The target is the uncharacterized protein YrdB from Escherichia coli.

Target sequence: MNQAIQFPDREEWDENKKCVCFPALVNGMQLTCAISGESLAYRFTGDTPEQWLASFRQHRWDLEEEAENLIQEQSEDDQGWVWLP

Starting minibinder sequence: SRRNREAMEDPEAQEEFIRAVRRVFGSPERREEFRRAEAPADVEEMRQLFSQYDQSTLRRLGREVRREDRELYEIMKEVLRNQ

Modelled complex:
């Protein structure tokens, strides 16, 4: 099964969910990918949403690869979000 | 742009990109020079190649490089990370 996955150059901090969110376009349909500030702090340090956004940007290639793998494993939650550990 | 769109959609453009990256760091000898930080001219050549594309396109092309050659993909990421 051939999945065309694209990641636009967009990311944002979601204050309610305490995560960095970024879209994935899978065969033209949008999914939301997310990684919590807590996870970013653990992996890459950082104490603030702005620092966590910077960590996401610095590591986005690896994080998008993780998201791609989770999408291929159909690991969306019941709201259609793909959560990186 | 047309270059970014072709890289996103055209397998031939993707193969041309892979060949260009491989010309710089395809040989084990040049990869060893990269690991020892002894290849600054080759790193700059890679940066010039990458400057032709926007970041989302480079990430898409990186997935094609990864499929063909994981080590080359890691070099590509390291070059981009150290800008």
């Amino acid at each position: 099964m051939n999945q065309a996955i694209q990641f636009p150059d967009r990311e944002e901090w979601d204050e309610n969910k305490k995560c960095v969110c970024f879209p994935a376009l899978v065969n033209g349909m949008q999914l939301t990918c997310a990684i919590s500030g807590e996870s970013l702090a653990y992996r890459f340090t950082g104490d603030t949403p702005e620092q966590w956004l910077a960590s996401f940007r610095q590591h986005r290639w690896d994080l998008e690869e993780e998201a791609e793998n989770l999408i291929q494993e159909q690991s969306e939650d019941d709201q259609g979000w793909v959560w990186l550990p | 742009s047309r270059r970014n769109r072709e890289a996103m959609e055209d397998p031939e453009a993707q193969e041309e990109f892979i060949r260009a990256v491989r010309r710089v760091f395809g040989s084990p000898e040049r990869r060893e020079e990269f690991r020892r930080a002894e290849a600054p001219a080759d790193v700059e050549e890679m940066r010039q190649l990458f400057s032709q594309y926007d970041q989302s396109t480079l990430r898409r092309l990186g997935r094609e490089v990864r499929r063909e050659d994981r080590e080359l993909y890691e070099i590509m990421k390291e070059v981009l990370r150290n800008q």

All structures here are modeled, and every effect on binding is a prediction, not a measurement.

## Mutant 1: D42A

Predicted engagement of the target by the D42A mutant remains about the same. Binder position 42, in helix 4, has no stable target contact as aspartate or alanine, which may explain the tolerance, although some contacts elsewhere lapse. The starting design remains the parent, the best design so far.

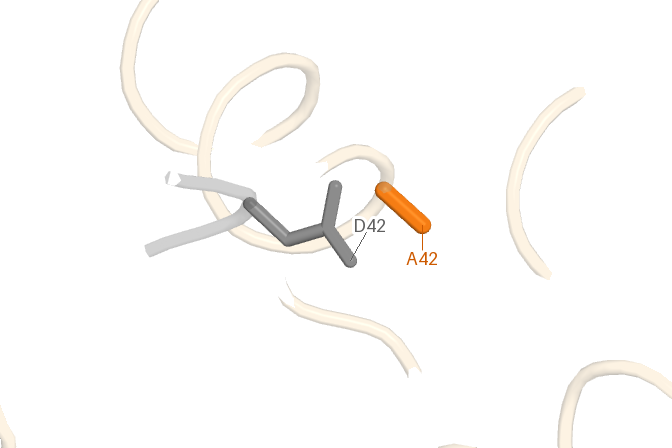
The D42A site, with the old side chain gray and the new one orange; target residues, blue in close-ups, are too distant to appear. The close-ups each come from a single predicted structure, whose polar contacts are dashed; only those that persist from model to model count as bonds in the text.

## Mutant 2: Y73R

Under Y73R, the predicted affinity moves downward. The parent's Tyr73, in helix 6, lies against target Trp61, whereas the mutant cannot be placed reliably on the target. Losing aromatic packing may be costly in this background, and the parent is retained.

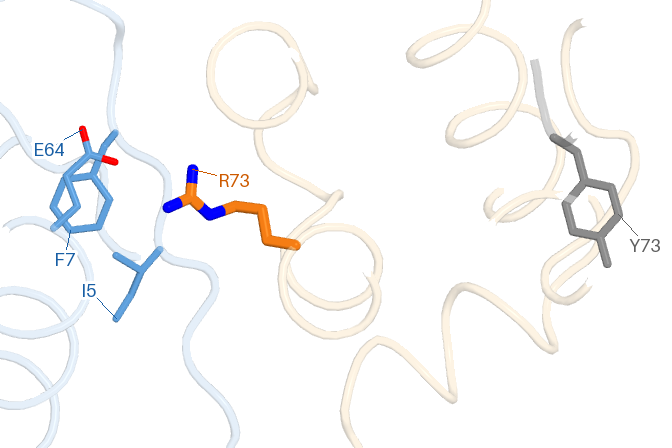
Y73R, with the parent superimposed on the new pose and target Ile5, Phe7 and Glu64 drawn.

## Mutant 3: Y73R+R81Q

After Y73R+R81Q, the binder is expected to lose affinity relative to the parent. The tyrosine that meets target Trp61 is again removed, and the binding mode is again uncertain. Binder Arg81 has no lasting target contact, and replacing it with glutamine brings no rescue. The pair is set aside.

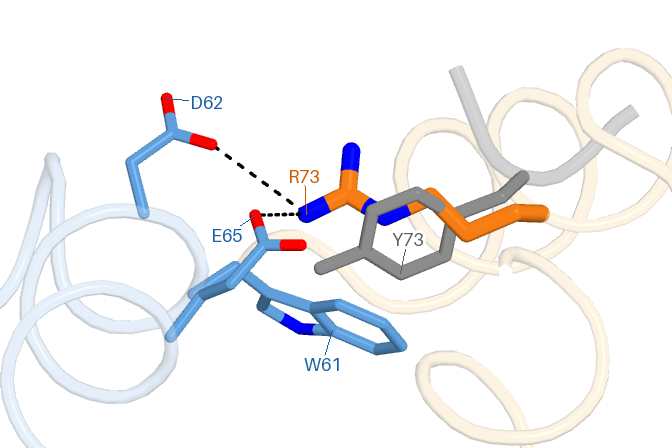
Y73R in the double mutant, with target Trp61, Asp62 and Glu65.

## Mutant 4: R59Q

The sequence containing R59Q is predicted to bind more loosely. Binder Arg59, in helix 5, forms salt bridges with target Asp9 and Glu64, hydrogen-bonds to the backbone of Phe7 and Pro8, and rests against Arg60, Trp61 and Glu64. Shorter, neutral glutamine cannot supply those salt bridges, which plausibly explains why no dependable pose emerges. Arg59 stays.

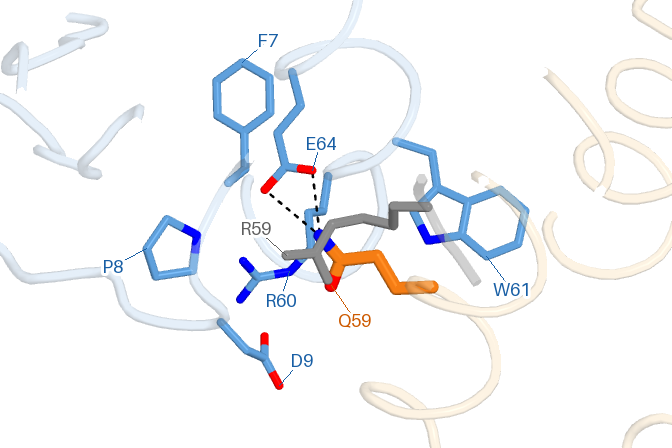
R59Q, with target Phe7, Pro8, Asp9, Arg60, Trp61 and Glu64.

## Mutant 5: M8N

Following M8N, the design is predicted to bind about as strongly as before. Binder Met8, in helix 1, leans on target Gln6, while asparagine makes no persistent contact. New contacts from binder Lys77 and Arg81 to target Asp62 and Gln58, respectively, may offset this and other losses. M8N is not kept.

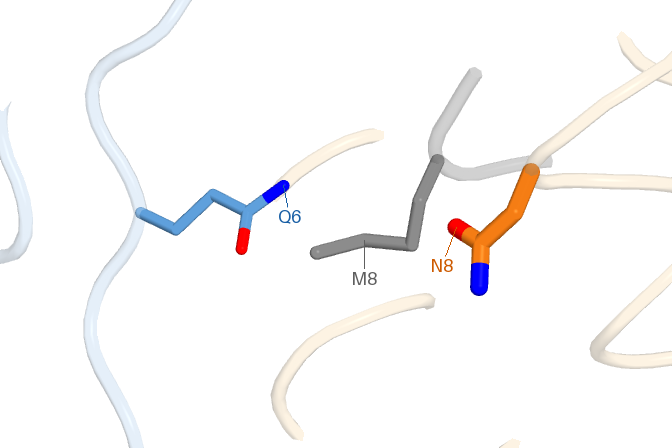
M8N, with target Gln6.

## Mutant 6: A37G+Y73R

Consider A37G+Y73R, which improves computed binding. Binder Arg73 preserves the packing against target Trp61 and adds a salt bridge to Asp62, a suitable match for an aromatic residue flanked by acids. Binder position 37 lies in a loop with no stable target contact before or after. Because Y73R alone is unfavorable, glycine may let the fold accommodate the arginine, though the contacts do not show how. This mutant becomes the parent.

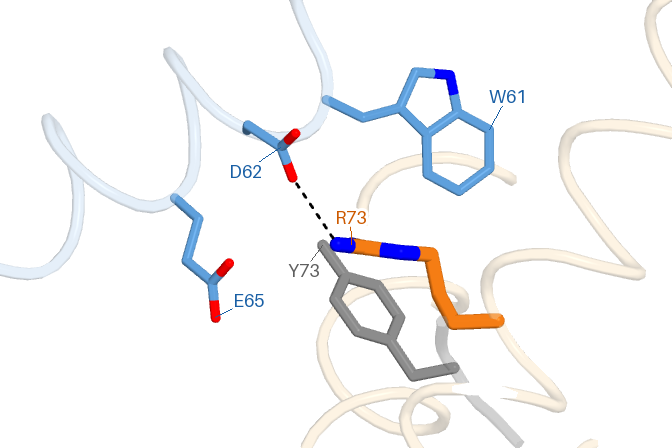
Y73R in the A37G+Y73R mutant, with target Trp61, Asp62 and Glu65.

## Mutant 7: L58M+R59F

Modeled engagement by the L58M+R59F mutant wanes sharply. Binder Leu58 only grazes target Trp61, whereas Arg59 pairs with target Asp9 and Glu64, as phenylalanine cannot. R59F is thus the likelier cause, but the mutations are not separated and the mutant's placement is unreliable. Neither is kept.

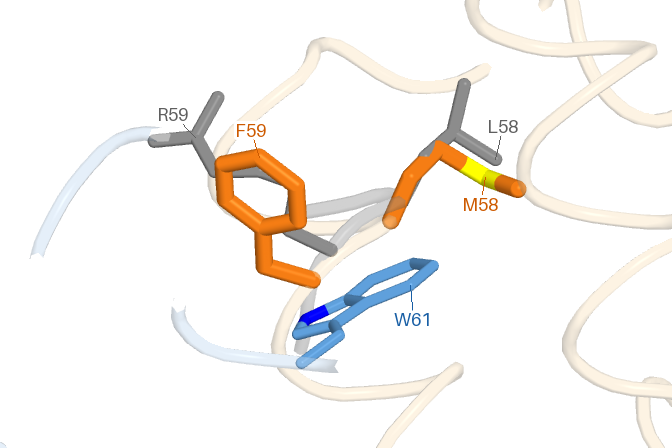
L58M+R59F, with the parent overlaid on the new pose and target Trp61 drawn.

## Mutant 8: R73Y

Under R73Y, the computed affinity falls. The restored binder tyrosine contacts target Trp61 and hydrogen-bonds to Glu65, but gives up the salt bridge to Asp62. With Gly37 present, arginine is therefore preferred, perhaps for its charge. The preference is the opposite with Ala37, so the two binder positions appear coupled. Arg73 stays.

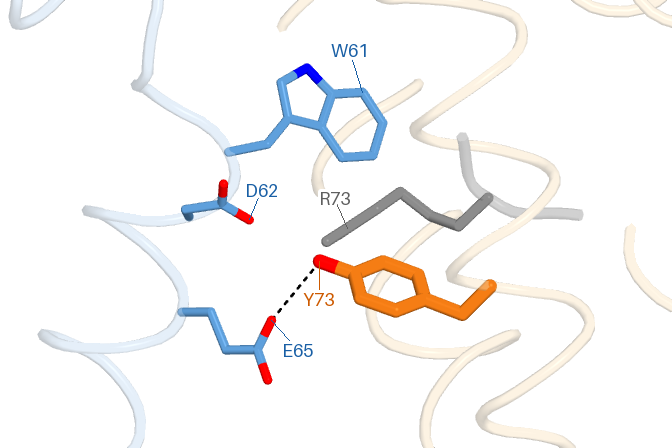
R73Y, with target Trp61, Asp62 and Glu65.

## Mutant 9: R59Y

After R59Y, the binder is expected to show a large loss in affinity. No credible complex is obtained, and the parent stands. Tyrosine can pack and donate a hydrogen bond, but like glutamine and phenylalanine it lacks the positive charge that target Asp9 and Glu64 seem to require.

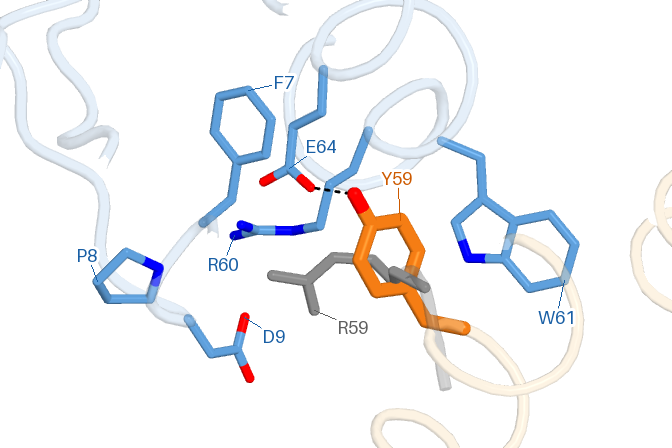
R59Y, with target Phe7, Pro8, Asp9, Arg60, Trp61 and Glu64.

## Mutant 10: M8L+L80A+R81Q

The sequence containing M8L+L80A+R81Q is predicted to bind more tightly. Binder Leu8 maintains packing against target Gln6, the smaller Ala80 still reaches target Trp61, and Gln81 brushes target Arg57, Gln58 and Trp61. Binder Ser56 also exchanges its contact with target Phe7 for Pro8 and Asp9. Smaller side chains in helix 6 may allow a closer fit, but no single mutation can be credited. All three are carried forward.

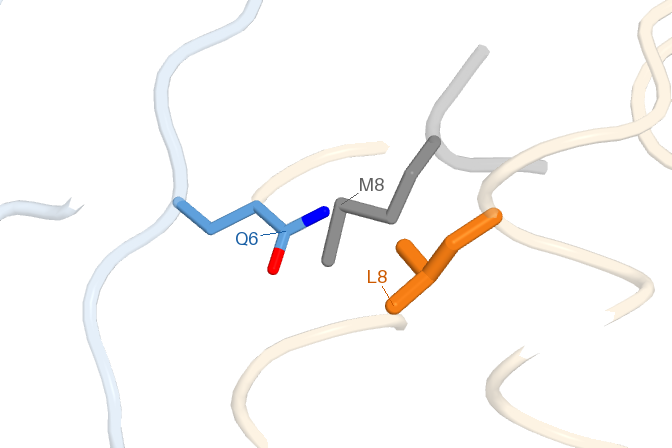
M8L in the triple mutant, with target Gln6.

## Mutant 11: K77R+Q81R

Following K77R+Q81R, modeled binding is about as strong as before. Binder Arg77 retains the lysine's packing against target Trp61 and forms a salt bridge with Asp62, while binder Arg81 hydrogen-bonds to the backbone of target Gln58. These polar contacts may only repay the cost of displacing water. The parent is unchanged.

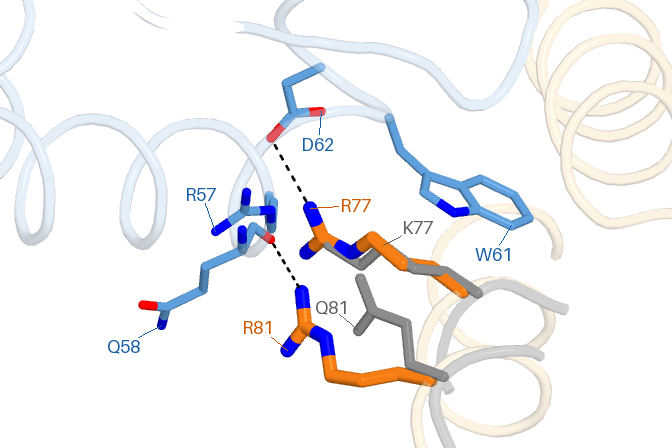
K77R+Q81R, with target Arg57, Gln58, Trp61 and Asp62.

## Mutant 12: R63N+M76L+K77V

Consider R63N+M76L+K77V, which greatly worsens predicted binding. The parent's Arg63 hydrogen-bonds to the backbone of target Ile5, lies against Phe7, Glu65 and Glu68, and forms salt bridges with Glu64 and Glu68. Asparagine lacks the reach and charge for this role. However, binder Met76 and Lys77 both contact target Trp61, so their replacement may also matter. The mutant has no well-defined pose and is discarded.

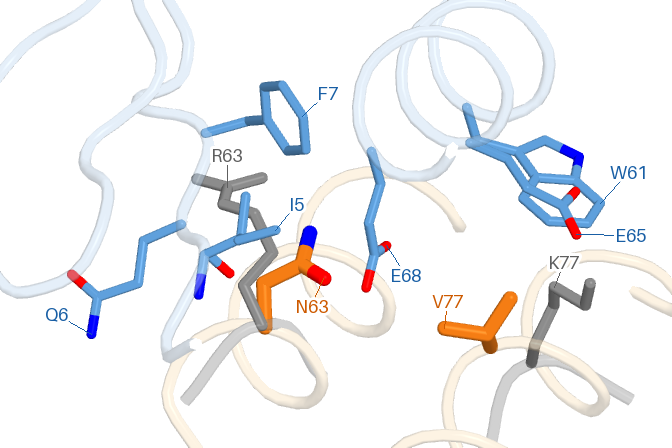
R63N and K77V, with the parent overlaid on the new pose and target Ile5, Gln6, Phe7, Trp61, Glu65 and Glu68 drawn.

## Mutant 13: Q48E

Predicted engagement by the Q48E mutant is essentially unchanged. Neither glutamine nor glutamate at this position in binder helix 4 contacts the target consistently, so the added charge probably has little influence on the interface. The mutation is not adopted.

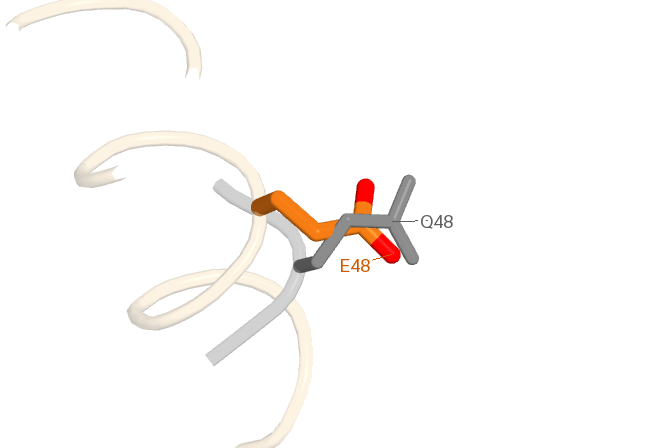
Q48E, with no target residue near enough to draw.

## Mutant 14: Q55N+R66K+K77T

Under Q55N+R66K+K77T, the predicted affinity drops steeply. In the parent, Gln55 skims target Asp9, Arg66 packs and pairs with target Glu65, and Lys77 lies against target Trp61. Shortening all three may weaken several contacts together, and threonine is a poor helix former, but the uncertain pose leaves the cause open. The parent stands.

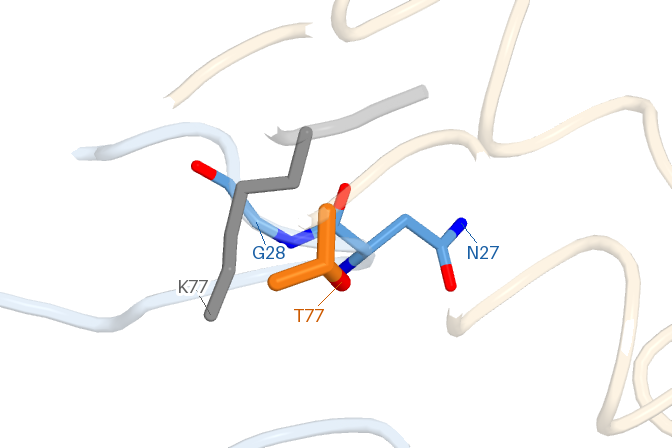
K77T, with the parent superimposed on the new pose and target Asn27 and Gly28 drawn.

## Mutant 15: R60V

After R60V, the binder is expected to gain affinity over the parent. Binder Arg60, in helix 5, makes only glancing contact with target Ile5 and Gln6, whereas valine packs against Gln6. Binder Ser56 also trades its contacts with target Pro8 and Asp9 for Gln6 and the Phe7 backbone. A compact nonpolar side chain appears to fit this target loop better. This mutant becomes the parent.

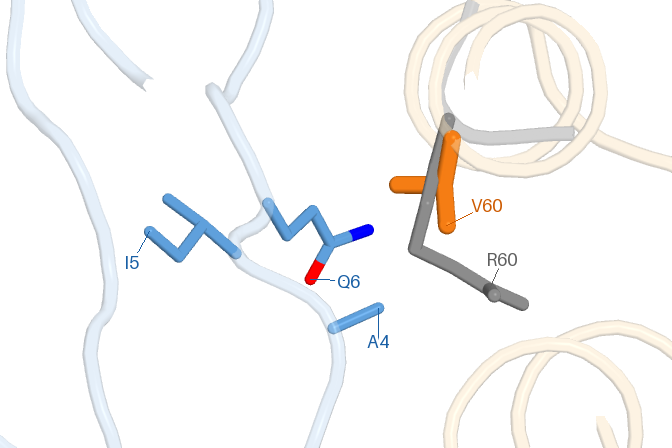
R60V, with target Ala4, Ile5 and Gln6.

## Mutant 16: Q48E+V60R+R66K

The sequence containing Q48E+V60R+R66K binds more loosely in the model. Binder Glu48 makes no stable contact, and Lys66 preserves the packing and salt bridge with target Glu65. Restoring binder Arg60 removes the valine's packing against target Gln6, the likeliest cause given the previous mutant, although R66K may contribute. None is kept.

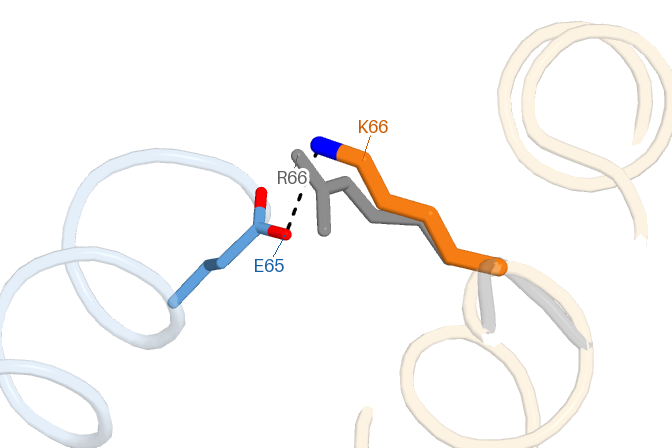
R66K in the triple mutant, with target Glu65.

## Mutant 17: K77P

Following K77P, the design is predicted to bind slightly more strongly. Proline keeps the contact with target Trp61 but loses the salt bridge that this parent's Lys77 makes to target Asp62. Binder Arg66 takes up that pairing, perhaps compensating. Proline usually strains a helix, and the contacts do not clearly explain the small gain. K77P is carried forward.

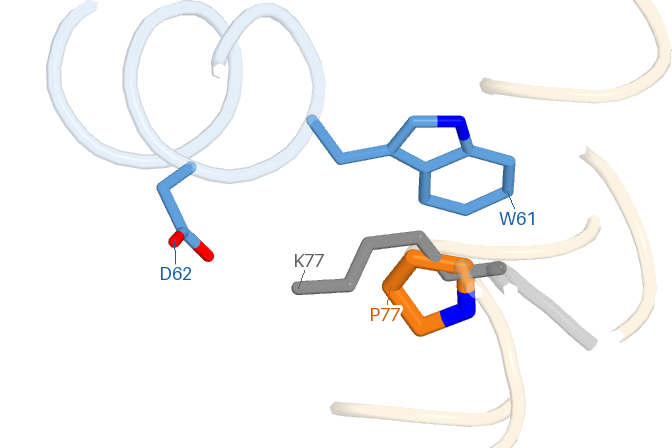
K77P, with target Trp61 and Asp62.

## Mutant 18: L8M+P77R+A80L

Consider L8M+P77R+A80L, which severely weakens computed binding. The parent's Leu8 meets target Gln6, and its Pro77 and Ala80 meet target Trp61. Enlarging both of the latter binder residues could crowd the tryptophan, but no trustworthy pose confirms this. Each incoming residue is accommodated in an earlier design, suggesting that context matters. The parent is retained.

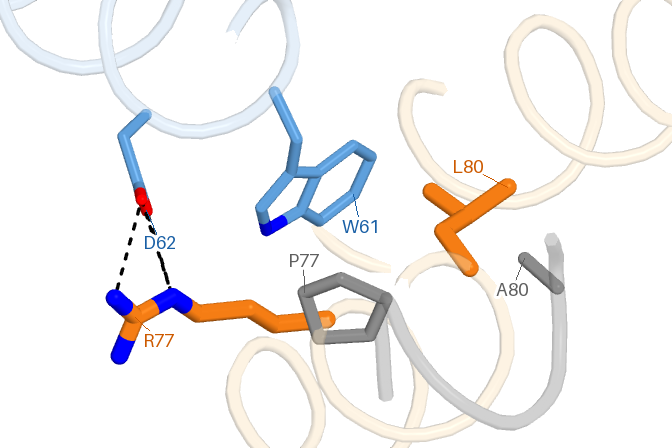
P77R and A80L, with target Trp61 and Asp62.

## Mutant 19: Q81W

Predicted engagement by the Q81W mutant declines greatly. Binder Gln81 lightly touches target Gln58 and Trp61, while tryptophan finds no stable contact. Elsewhere, binder Glu64 approaches the like-charged target Glu68, and new hydrogen bonds form to target Asn2. An unfavorable shift is possible, but these contacts do not explain so large a loss. Gln81 stays.

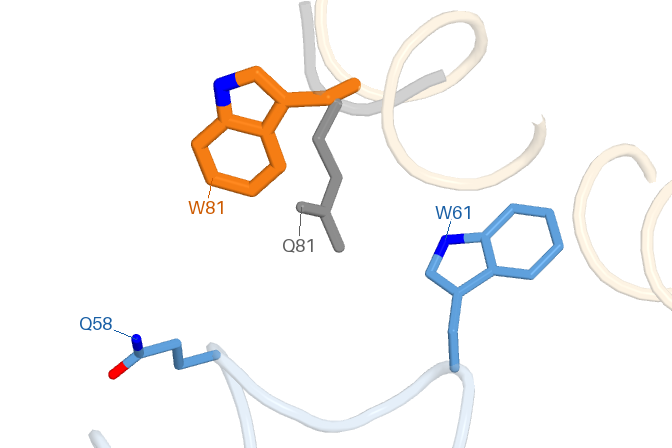
Q81W, with target Gln58 and Trp61.

## Final design and target preferences

The best design is mutant 17, which carries M8L+A37G+R60V+Y73R+K77P+L80A+R81Q and is predicted to bind far better than the start.

Final sequence: SRRNREALEDPEAQEEFIRAVRRVFGSPERREEFRRGEAPADVEEMRQLFSQYDQSTLRVLGREVRREDRELREIMPEVAQNQ

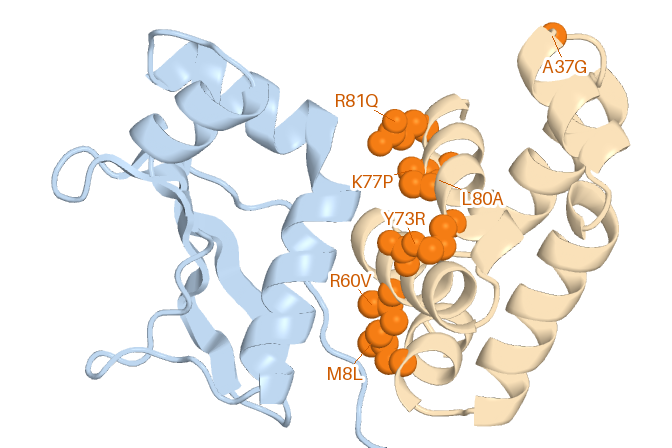
The final complex, with the target pale blue, the binder pale orange and side chains that differ from the start as orange spheres.

The predictions favor a binder that presents arginines to the acidic residues of YrdB. Binder Arg59 has the clearest support, bridging target Asp9 and Glu64 and hydrogen-bonding to the Phe7 backbone despite the nearby positive charge of target Arg60. Binder Arg63 similarly links the target's Ile5 backbone to Glu64 and Glu68, although it is never mutated alone. Binder Arg66, Arg67 and Arg73 extend the network across target Asp62, Glu65 and Glu68. Arg73, which pairs with target Glu65 in the final model, is favored only alongside binder Gly37.

Two packing sites complete the modeled interface. Target Trp61 is met by nonpolar binder residues Met76, Pro77 and Ala80. Target Gln6 is met by aliphatic Leu8 and Val60 of the binder, with hydrogen bonds from its small polar Ser56 and Thr57.

In the binder, the predictions disfavor neutral or aromatic replacements for Arg59, arginine in place of Val60, and tryptophan at position 81. They also suggest caution with combinations that shorten Arg63 or enlarge positions 77 and 80 together. The mutations tested at positions 42 and 48, which lack stable target contacts, offer no predicted benefit.